# Substitutions in a minibinder against a bacterial GerMN domain

The binder covers a mostly loop-built surface on a bacterial GerMN domain-containing protein. One side of the site is a serine-containing turn between strands. The other is a loop carrying phenylalanine, proline and tryptophan, with arginines nearby. All structures and binding effects described here are inferred by computation, and none has been measured.

Target sequence: MGAPPETVSVWFHRDGAPAAVERSVPGAGVEAALRALVRGPTGAERAAGYTSWFSDATRSVVRTVEVDSSRVTVDFDAELMTLAPGAGSSSGSGQLLESLDSTVLQFPWVRTAEYRMAGSCAEFWGWLQRECTVVRR

Starting sequence of the 88-residue binder: NPLTPKEFDKDSKEMFKDVLKELKKEAKKGNPEALKEFLDAVKNGDVKALEKFFKKNPFYLPPGIGKKKMKRLTKIFKEEYEKEAKKQ

The predicted pose of the binder on its target:
């Protein structure tokens, strides 16, 4: 009984607030959680009011997830900017970051997360009209 | 961006706190066995027991941590545990 099931949370939004749903993923790891996140809510979850910038269209936007001990680096394909264009807006970027941060930081060993677009921190954060930032617990 | 040894040590100390916090949350929900197993391994500095714990509970350990780092992590976790025990 000591281990959680092979499930993780992925964080979407509902009623204007961050809202988690569970996913059954192999290994219950941060990479699997991120790859599940970018598939977006299911049809049933959307019918129940869950929303996200992620969808089936963005299912492949995670290029790599690298882990160095406590440090997670997520590299996105640049097509994310085209497939989720409203996420770069002032309010849209807040929701995007809440989704990413909550999903990565659910794992208690994570100290920092770095997000990159085509290998570039500046490109990811610049899309959001923000400075390159290392997310810290 | 590989961590330096100093950064690894600092992160490991904070990791102990956050992993323990999450395990205590699970124990409060009625699932105390993981907390007990974790603390027994940490208290004894038992690298193999801690490795076995993490294999069973992958949510709590970064993937791909090597043998040397695992030994260092176990040492740091034991030291942090002992500091907390002395405060009580």
């Amino acid at each position: 009984m000591g281990a959680p099931p092979e499930t993780v949370s992925v964080w979407f939004h509902r009623d204007g607030a961050p809202a988690a749903v569970e996913r059954s993923v192999p290994g219950a790891g941060v990479e699997a959680a991120l790859r599940a996140l970018v598939r977006g809510p299911t049809g049933a979850e959307r019918a129940a009011g869950y929303t996200s910038w992620f969808s089936d269209a963005t299912r492949s936007v995670v290029r790599t997830v690298e882990v160095d001990s406590s440090r997670v680096t997520v590299d996105f394909d640049a097509e994310l900017m085209t497939l989720a264009p409203g996420a770069g807006s002032s309010s849209g970027s807040g929701q995007l970051l809440e989704s990413l941060d909550s999903t990565v930081l659910q794992f208690p060993w994570v100290r920092t997360a770095e997000y990159r677009m085509a290998g570039s921190c500046a490109e990811f954060w610049g899309w959001l009209q923000r400075e390159c930032t290392v997310v810290r617990r | 961006n590989p961590l330096t040894p100093k950064e690894f040590d600092k992160d490991s100390k904070e990791m102990f706190k956050d992993v323990l916090k999450e395990l205590k949350k699970e124990a409060k929900k009625g699932n105390p066995e993981a907390l007990k197993e974790f603390l027994d391994a940490v208290k004894n500095g038992d690298v193999k027991a801690l490795e076995k714990f993490f294999k069973k509970n992958p949510f709590y350990l970064p993937p791909g941590i090597g043998k040397k780092k695992m030994k260092r992590l176990t040492k740091i976790f034991k030291e942090e545990y002992e500091k907390e025990a002395k405060k009580q």

The binder meets this surface with its N-terminal loop, its first helix, a loop around positions 59 to 63, and K69 in its fourth helix. Each round alters the running best, which at first is the starting design.

## Round 1: D18R

Does D18R reduce predicted binding to the target? Yes, it reduces it greatly. The binder's D18, in the first helix, lies against target P108 and forms salt bridges with target R111 and R137. With arginine there, no reliable pose emerges, probably because a positive charge now faces other positive charges. The starting design stays.

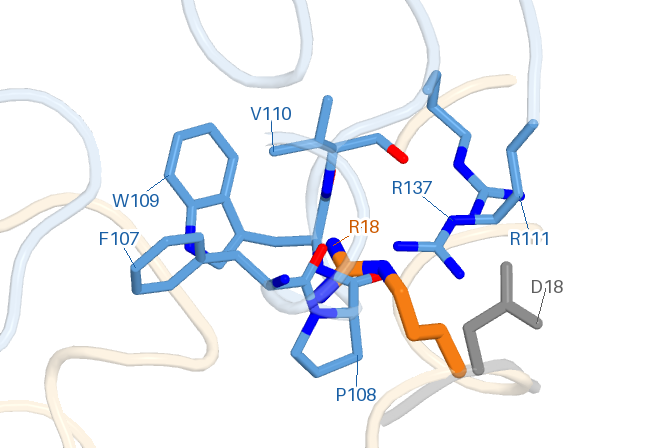
D18R laid onto the earlier pose near target P108, R111 and R137, with the old side chain gray, the new one orange and target residues blue. Only one of the repeated predictions is pictured each time, with dashes for its possible hydrogen bonds; the discussion ignores those that don't recur across predictions.

## Round 2: Y60F

Does Y60F give better predicted affinity than the running best has? Yes, better affinity. In the binder's loop, Y60 rests on target P108, whereas phenylalanine, which lacks the hydroxyl, only grazes target P108 and W109. These contacts do not explain the gain. Y60F is carried forward.

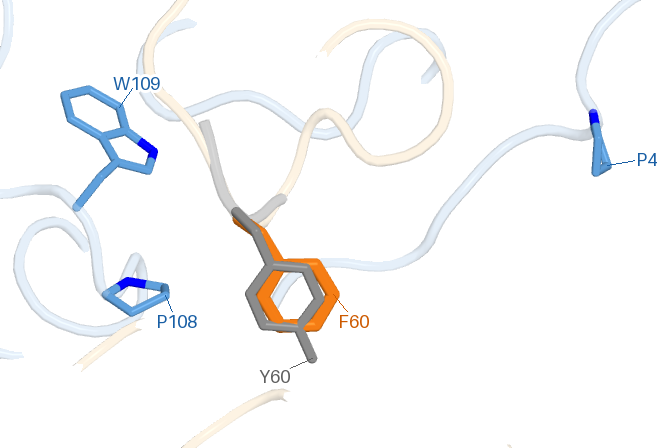
Y60F beside target P108 and W109.

## Round 3: D11Y

Is D11Y predicted to help, hurt or be neutral? It hurts badly. The binder's D11, in the first helix, hydrogen-bonds to target S70 and nestles against S70 and R111. The tyrosine variant cannot be placed with confidence. A large neutral ring is probably a poor substitute for a small carboxylate between a hydroxyl and an arginine, and it is dropped.

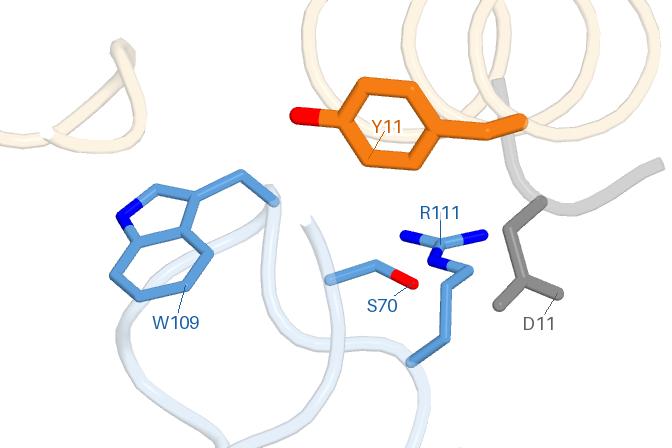
D11Y with target S70, W109 and R111.

## Round 4: M15Y/F59N

Does the M15Y/F59N variant lose predicted affinity? Yes, affinity is lost. In the first helix, binder M15 touches target S70 and W109, while tyrosine touches P108 and W109. In the loop, binder F59 covers target Q106, F107 and P108. Of these, asparagine keeps only F107, and it adds a hydrogen bond to the backbone of target T7. Binder E22 also leaves target P108.

Reduced nonpolar coverage may be the cost, but the effects of the substitutions cannot be separated. Neither is kept.

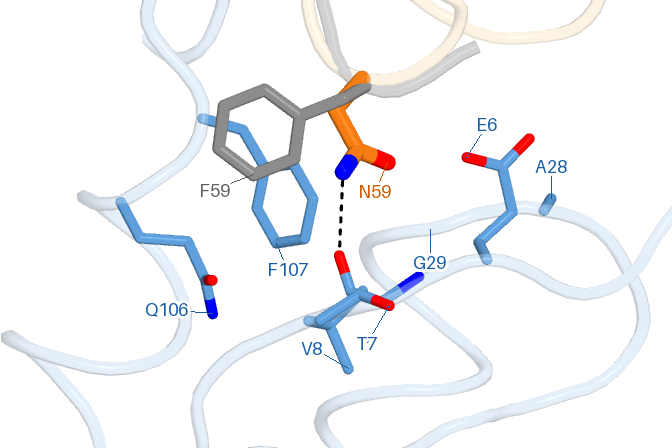
F59N near target T7, Q106 and F107.

## Round 5: E14Q/D18Q

If the binder carried E14Q/D18Q, would its modelled binding get stronger? No, it would weaken sharply. In the first helix, binder E14 lies along target R111, and binder D18 pairs with R111 and R137. The variant has no dependable pose. Amides can hydrogen-bond but cannot balance the arginines' charge, which may explain the joint effect. The running best is unchanged.

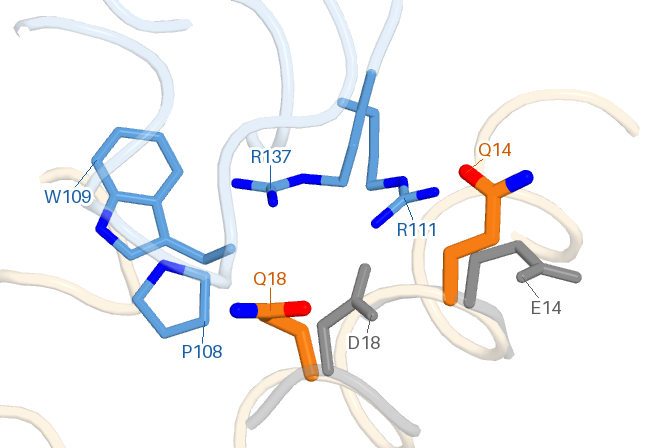
E14Q/D18Q laid onto the earlier pose near target P108, R111 and R137.

## Round 6: P62A

Does P62A reduce predicted binding? No, it increases it. Alanine in the binder's loop touches target S69 and W109, just as proline does, while binder P63 loses contact with target V67. The contacts offer no clear reason for the gain, though removing proline's ring may let the loop settle more comfortably. P62A joins Y60F in the running best.

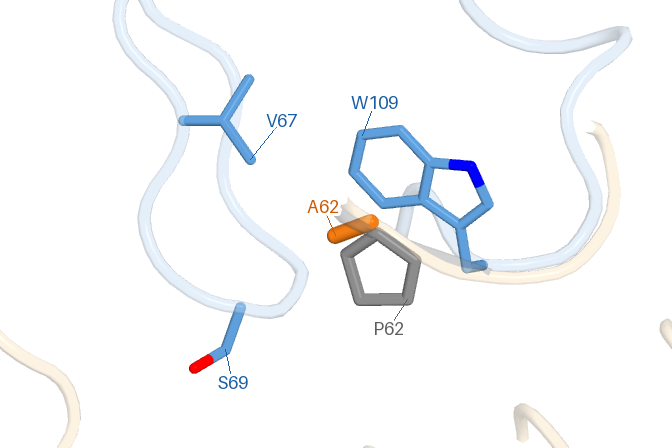
P62A with target V67, S69 and W109.

## Round 7: E7D/D18E

Does E7D/D18E give better predicted affinity than the running best has? No, far poorer affinity. In the first helix, binder E7 forms a salt bridge with target R71, and binder D18 does so with R111 and R137. The variant yields no trustworthy pose, although its charge is unchanged. One side chain is shorter and the other longer, suggesting that reach matters at one or both positions. The pair is discarded.

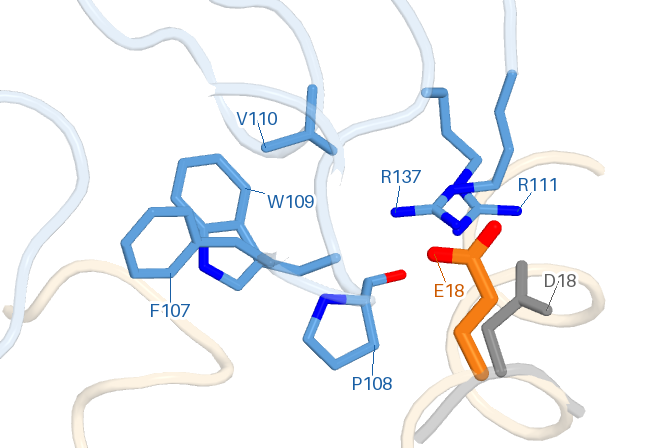
D18E laid onto the earlier pose near target P108, R111 and R137.

## Round 8: M15H

How does M15H rate in prediction: helpful, harmful or neutral? It is harmful. Histidine keeps methionine's contact with target W109, and binder P63 regains target V67. However, binder E22 loses target P108, and binder F59 loses its backbone hydrogen bond to W109.

The E22 contact also disappears in the M15Y/F59N variant, so a rigid ring at position 15 may shift the binder where flexible methionine fits. M15 stays.

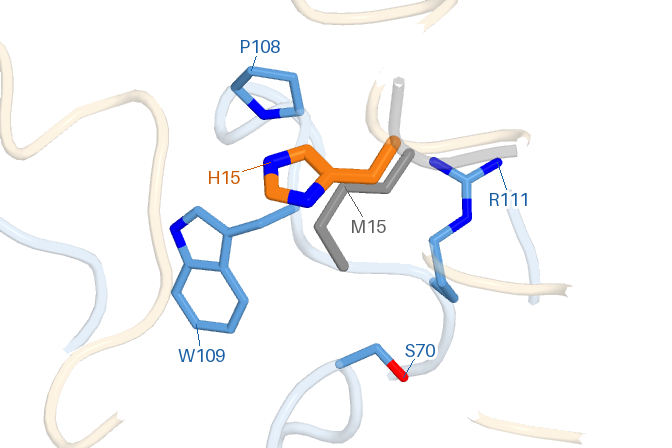
M15H among target S70, P108, W109 and R111.

## Round 9: F59T/L61Q

Does the F59T/L61Q variant lose predicted affinity? Yes, a great deal is lost. In the binder's loop, F59 spans target Q106 to P108 and hydrogen-bonds through its backbone to W109, which binder L61 merely brushes. The variant's placement is uncertain. Putting polar side chains at both positions probably deprives a hydrophobic patch of its partner, though their shares are unknown. Neither is retained.

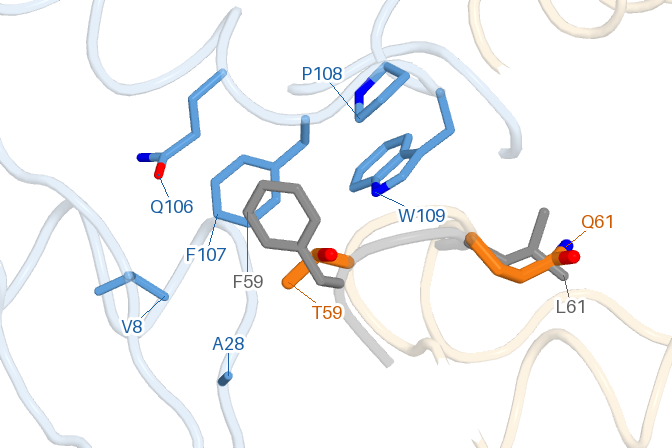
F59T/L61Q near target Q106, F107, P108 and W109.

## Round 10: L3I/F60Y

If the binder carried L3I/F60Y, would its predicted binding get stronger? Yes, it would get stronger. In the binder's N-terminal loop, L3 touches target R71 and makes a backbone hydrogen bond to D68. Isoleucine keeps both and also fits against target D68 and S69. Binder F60 now rests on target P108, while the restored tyrosine only skims P108 and W109.

The broader fit of branched isoleucine is a plausible cause, especially as round 2 favors phenylalanine at 60, but neither substitution is isolated here. Both are carried forward.

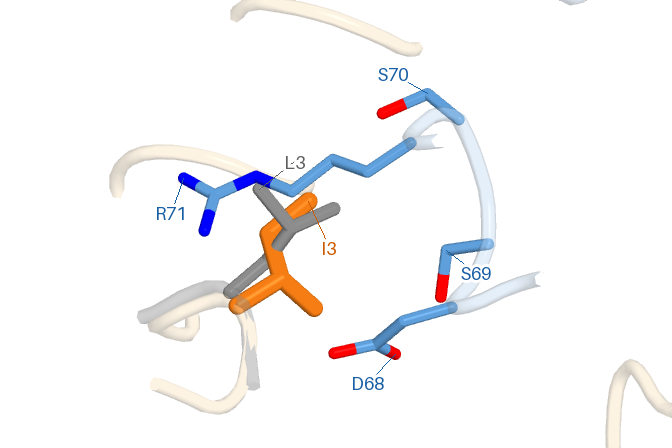
L3I against target D68, S69, S70 and R71.

## Round 11: F59L

Does F59L reduce predicted binding? Yes, it reduces it. Leucine keeps target F107 but gives up Q106 and P108, touching target E6 and A28 instead. Binder P58 also meets target E6, and binder N1 loses its backbone hydrogen bond to target R71. Hydrophobicity alone seems insufficient, and phenylalanine's broad ring may be what spans this patch. F59 stays.

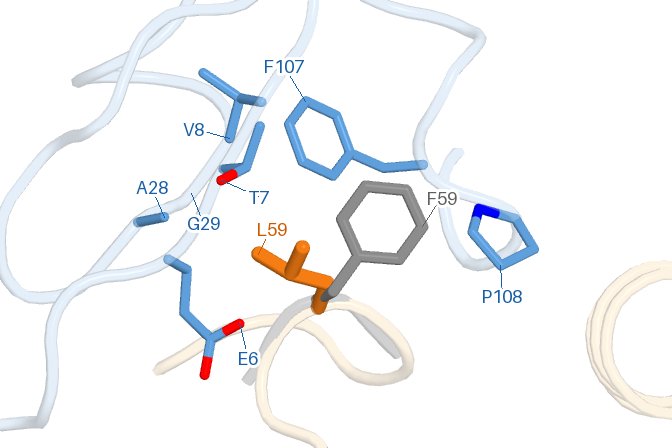
F59L near target E6, A28, F107 and P108.

## Round 12: D11S/E22N

Does D11S/E22N give better predicted affinity than the running best has? No, much poorer affinity. Binder D11 engages target S70 and R111, while binder E22, farther along the helix, leans on P108. No convincing pose is found for the variant. Both substitutions shorten a side chain and remove negative charge near an arginine-rich surface, so either could contribute. Both are dropped.

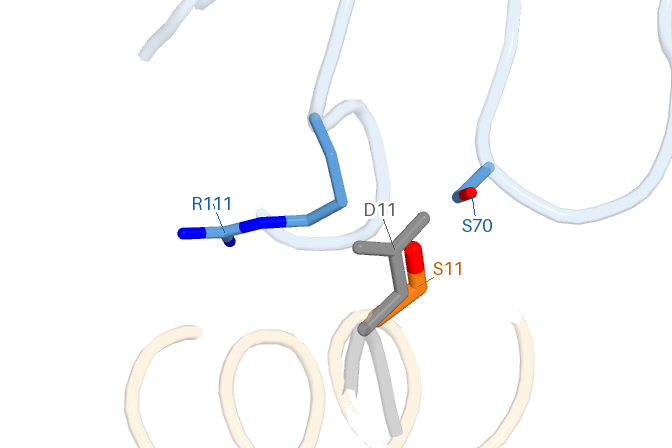
D11S laid onto the earlier pose beside target S70 and R111.

## Round 13: D18W

Is D18W expected to help, hurt or be neutral? It hurts severely. Tryptophan cannot reproduce aspartate's salt bridges to target R111 and R137, and the variant has no reliable placement. Any benefit from a ring near target P108 seems outweighed by the added bulk and missing charge. D18 stays.

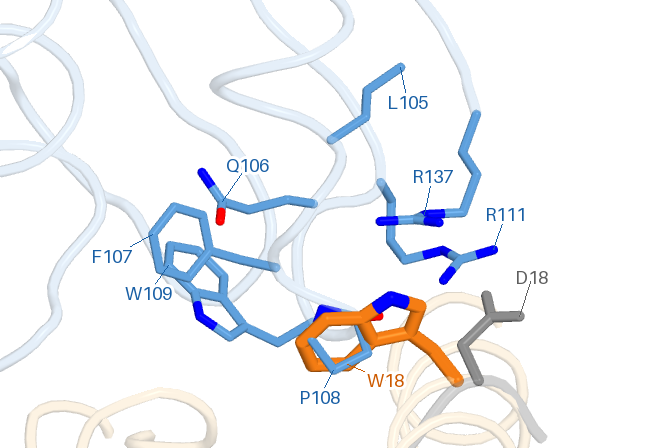
D18W laid onto the earlier pose near target P108, W109, R111 and R137.

## Round 14: E14Q

Does the E14Q variant lose predicted affinity? Yes, the loss is large. Glutamine still lies along target R111, as glutamate does, but binder A62 and I65 both lose contact with target S69. Since the side chains are nearly the same shape, the negative charge probably matters even without a salt bridge. This substitution alone could account for a loss like that in round 5. E14 stays.

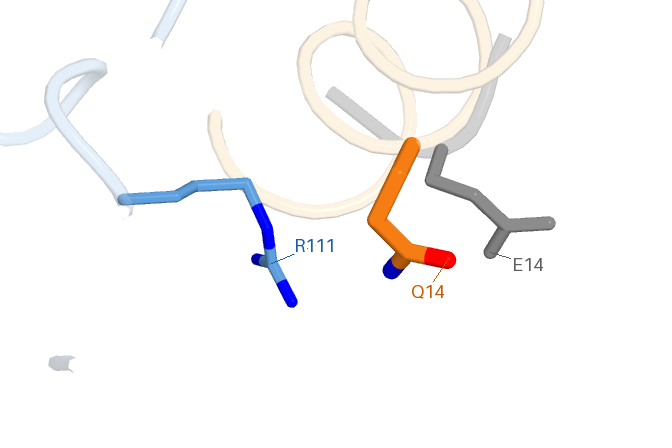
E14Q beside target R111, with the old binder laid onto the new pose.

## Round 15: D18E

If the binder carried D18E, would its modelled binding get stronger? No, it would weaken greatly. Aspartate fits against target P108 while pairing with R111 and R137, but glutamate gives no dependable pose. An extra methylene is the only change, so the site appears to select for length as well as charge. The substitution is dropped.

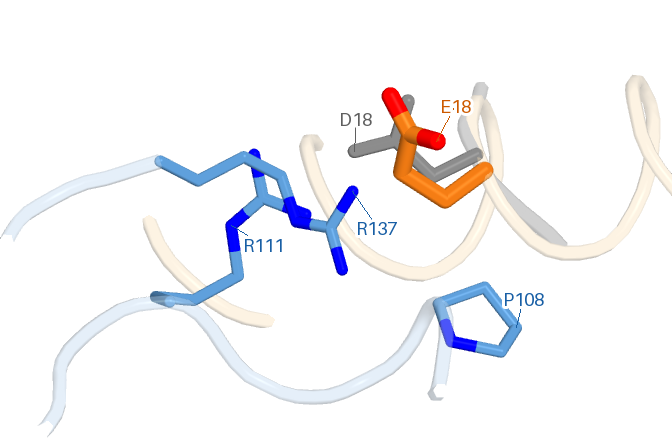
D18E laid onto the earlier pose with target P108, R111 and R137.

## Round 16: I3E/E7D

Does I3E/E7D reduce predicted binding? Yes, by a wide margin. Glutamate at binder position 3 hydrogen-bonds to target S69 but gives up isoleucine's backbone bond to D68 and its fit against D68, S69 and R71. Aspartate at position 7 loses the salt bridge to target R71 and finds no lasting partner. Binder P58 gains a backbone hydrogen bond to target W109, but binder D11 and A62 lose their packing against target S70 and S69, respectively.

Repulsion from target D68 and insufficient reach toward R71 may both contribute. Neither substitution is kept.

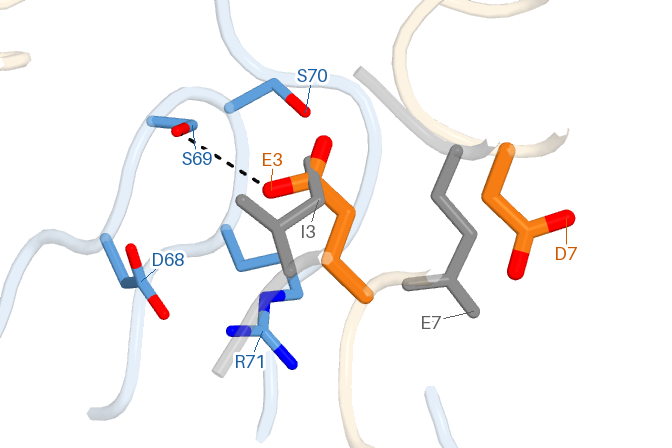
I3E/E7D near target D68, S69, S70 and R71.

## Round 17: K69M

Does K69M give better predicted affinity than the running best has? No, far poorer affinity. The binder's K69 reaches from the fourth helix to form a salt bridge with target D68 and a hydrogen bond with target S69. The methionine variant cannot be positioned reliably. Methionine is also long and flexible, which points to lysine's charged amino group as the important part. K69 stays.

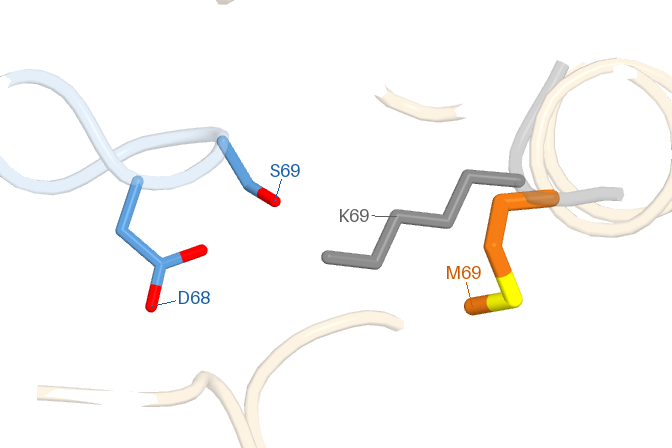
K69M laid onto the earlier pose beside target D68 and S69.

## Round 18: E14I/K69G

How does E14I/K69G rate in prediction: helpful, harmful or neutral? It is very harmful, and no credible pose emerges. Isoleucine removes the acid beside target R111, while glycine removes the side chain that reaches target D68 and S69 and may also loosen the fourth helix. Their effects cannot be separated, but the result agrees with the losses from E14Q and K69M. Neither is adopted.

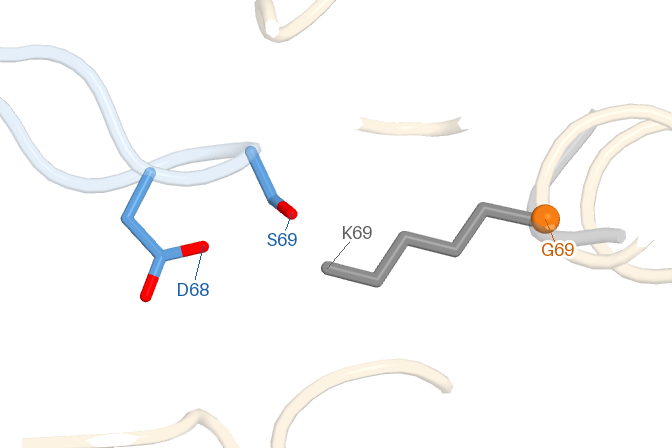
K69G laid onto the earlier pose beside target D68 and S69.

## The final design

The best design overall is the one from round 10: NPITPKEFDKDSKEMFKDVLKELKKEAKKGNPEALKEFLDAVKNGDVKALEKFFKKNPFYLAPGIGKKKMKRLTKIFKEEYEKEAKKQ

It differs from the start by L3I and P62A, with position 60 back at tyrosine. Its interface is modelled with confidence, and its predicted binding is far better than the starting design's.

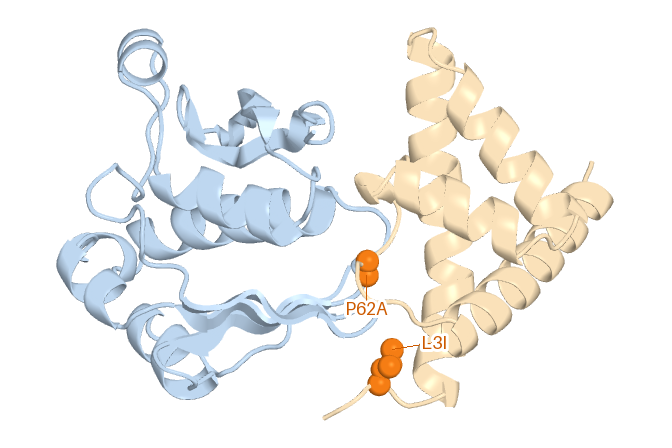
The whole final complex, with the target pale blue, the binder pale orange, and the side chains changed by L3I and P62A as orange spheres.

## What this target wants from a binder

Opposite target R111 and R137, the predictions favor acidic side chains along the binder's first helix. Position 18 calls specifically for aspartate, since even glutamate is strongly disfavored. Position 14 favors glutamate over its amide, and position 11 favors aspartate beside target S70.

Around target D68, S69 and R71, the predictions favor lysine at binder position 69. They also support isoleucine at 3 and glutamate at 7, though those positions are changed only in pairs.

On the target's Q106 to W109 stretch, the favored binder residues are phenylalanine at 59, flexible methionine at 15 and small alanine at 62. Position 60 accommodates tyrosine or phenylalanine.

The predictions argue against neutralizing, reversing or resizing the charged side chains that face the target, placing rings at 11, 15 or 18, and trading the ring at 59 for a smaller or polar side chain.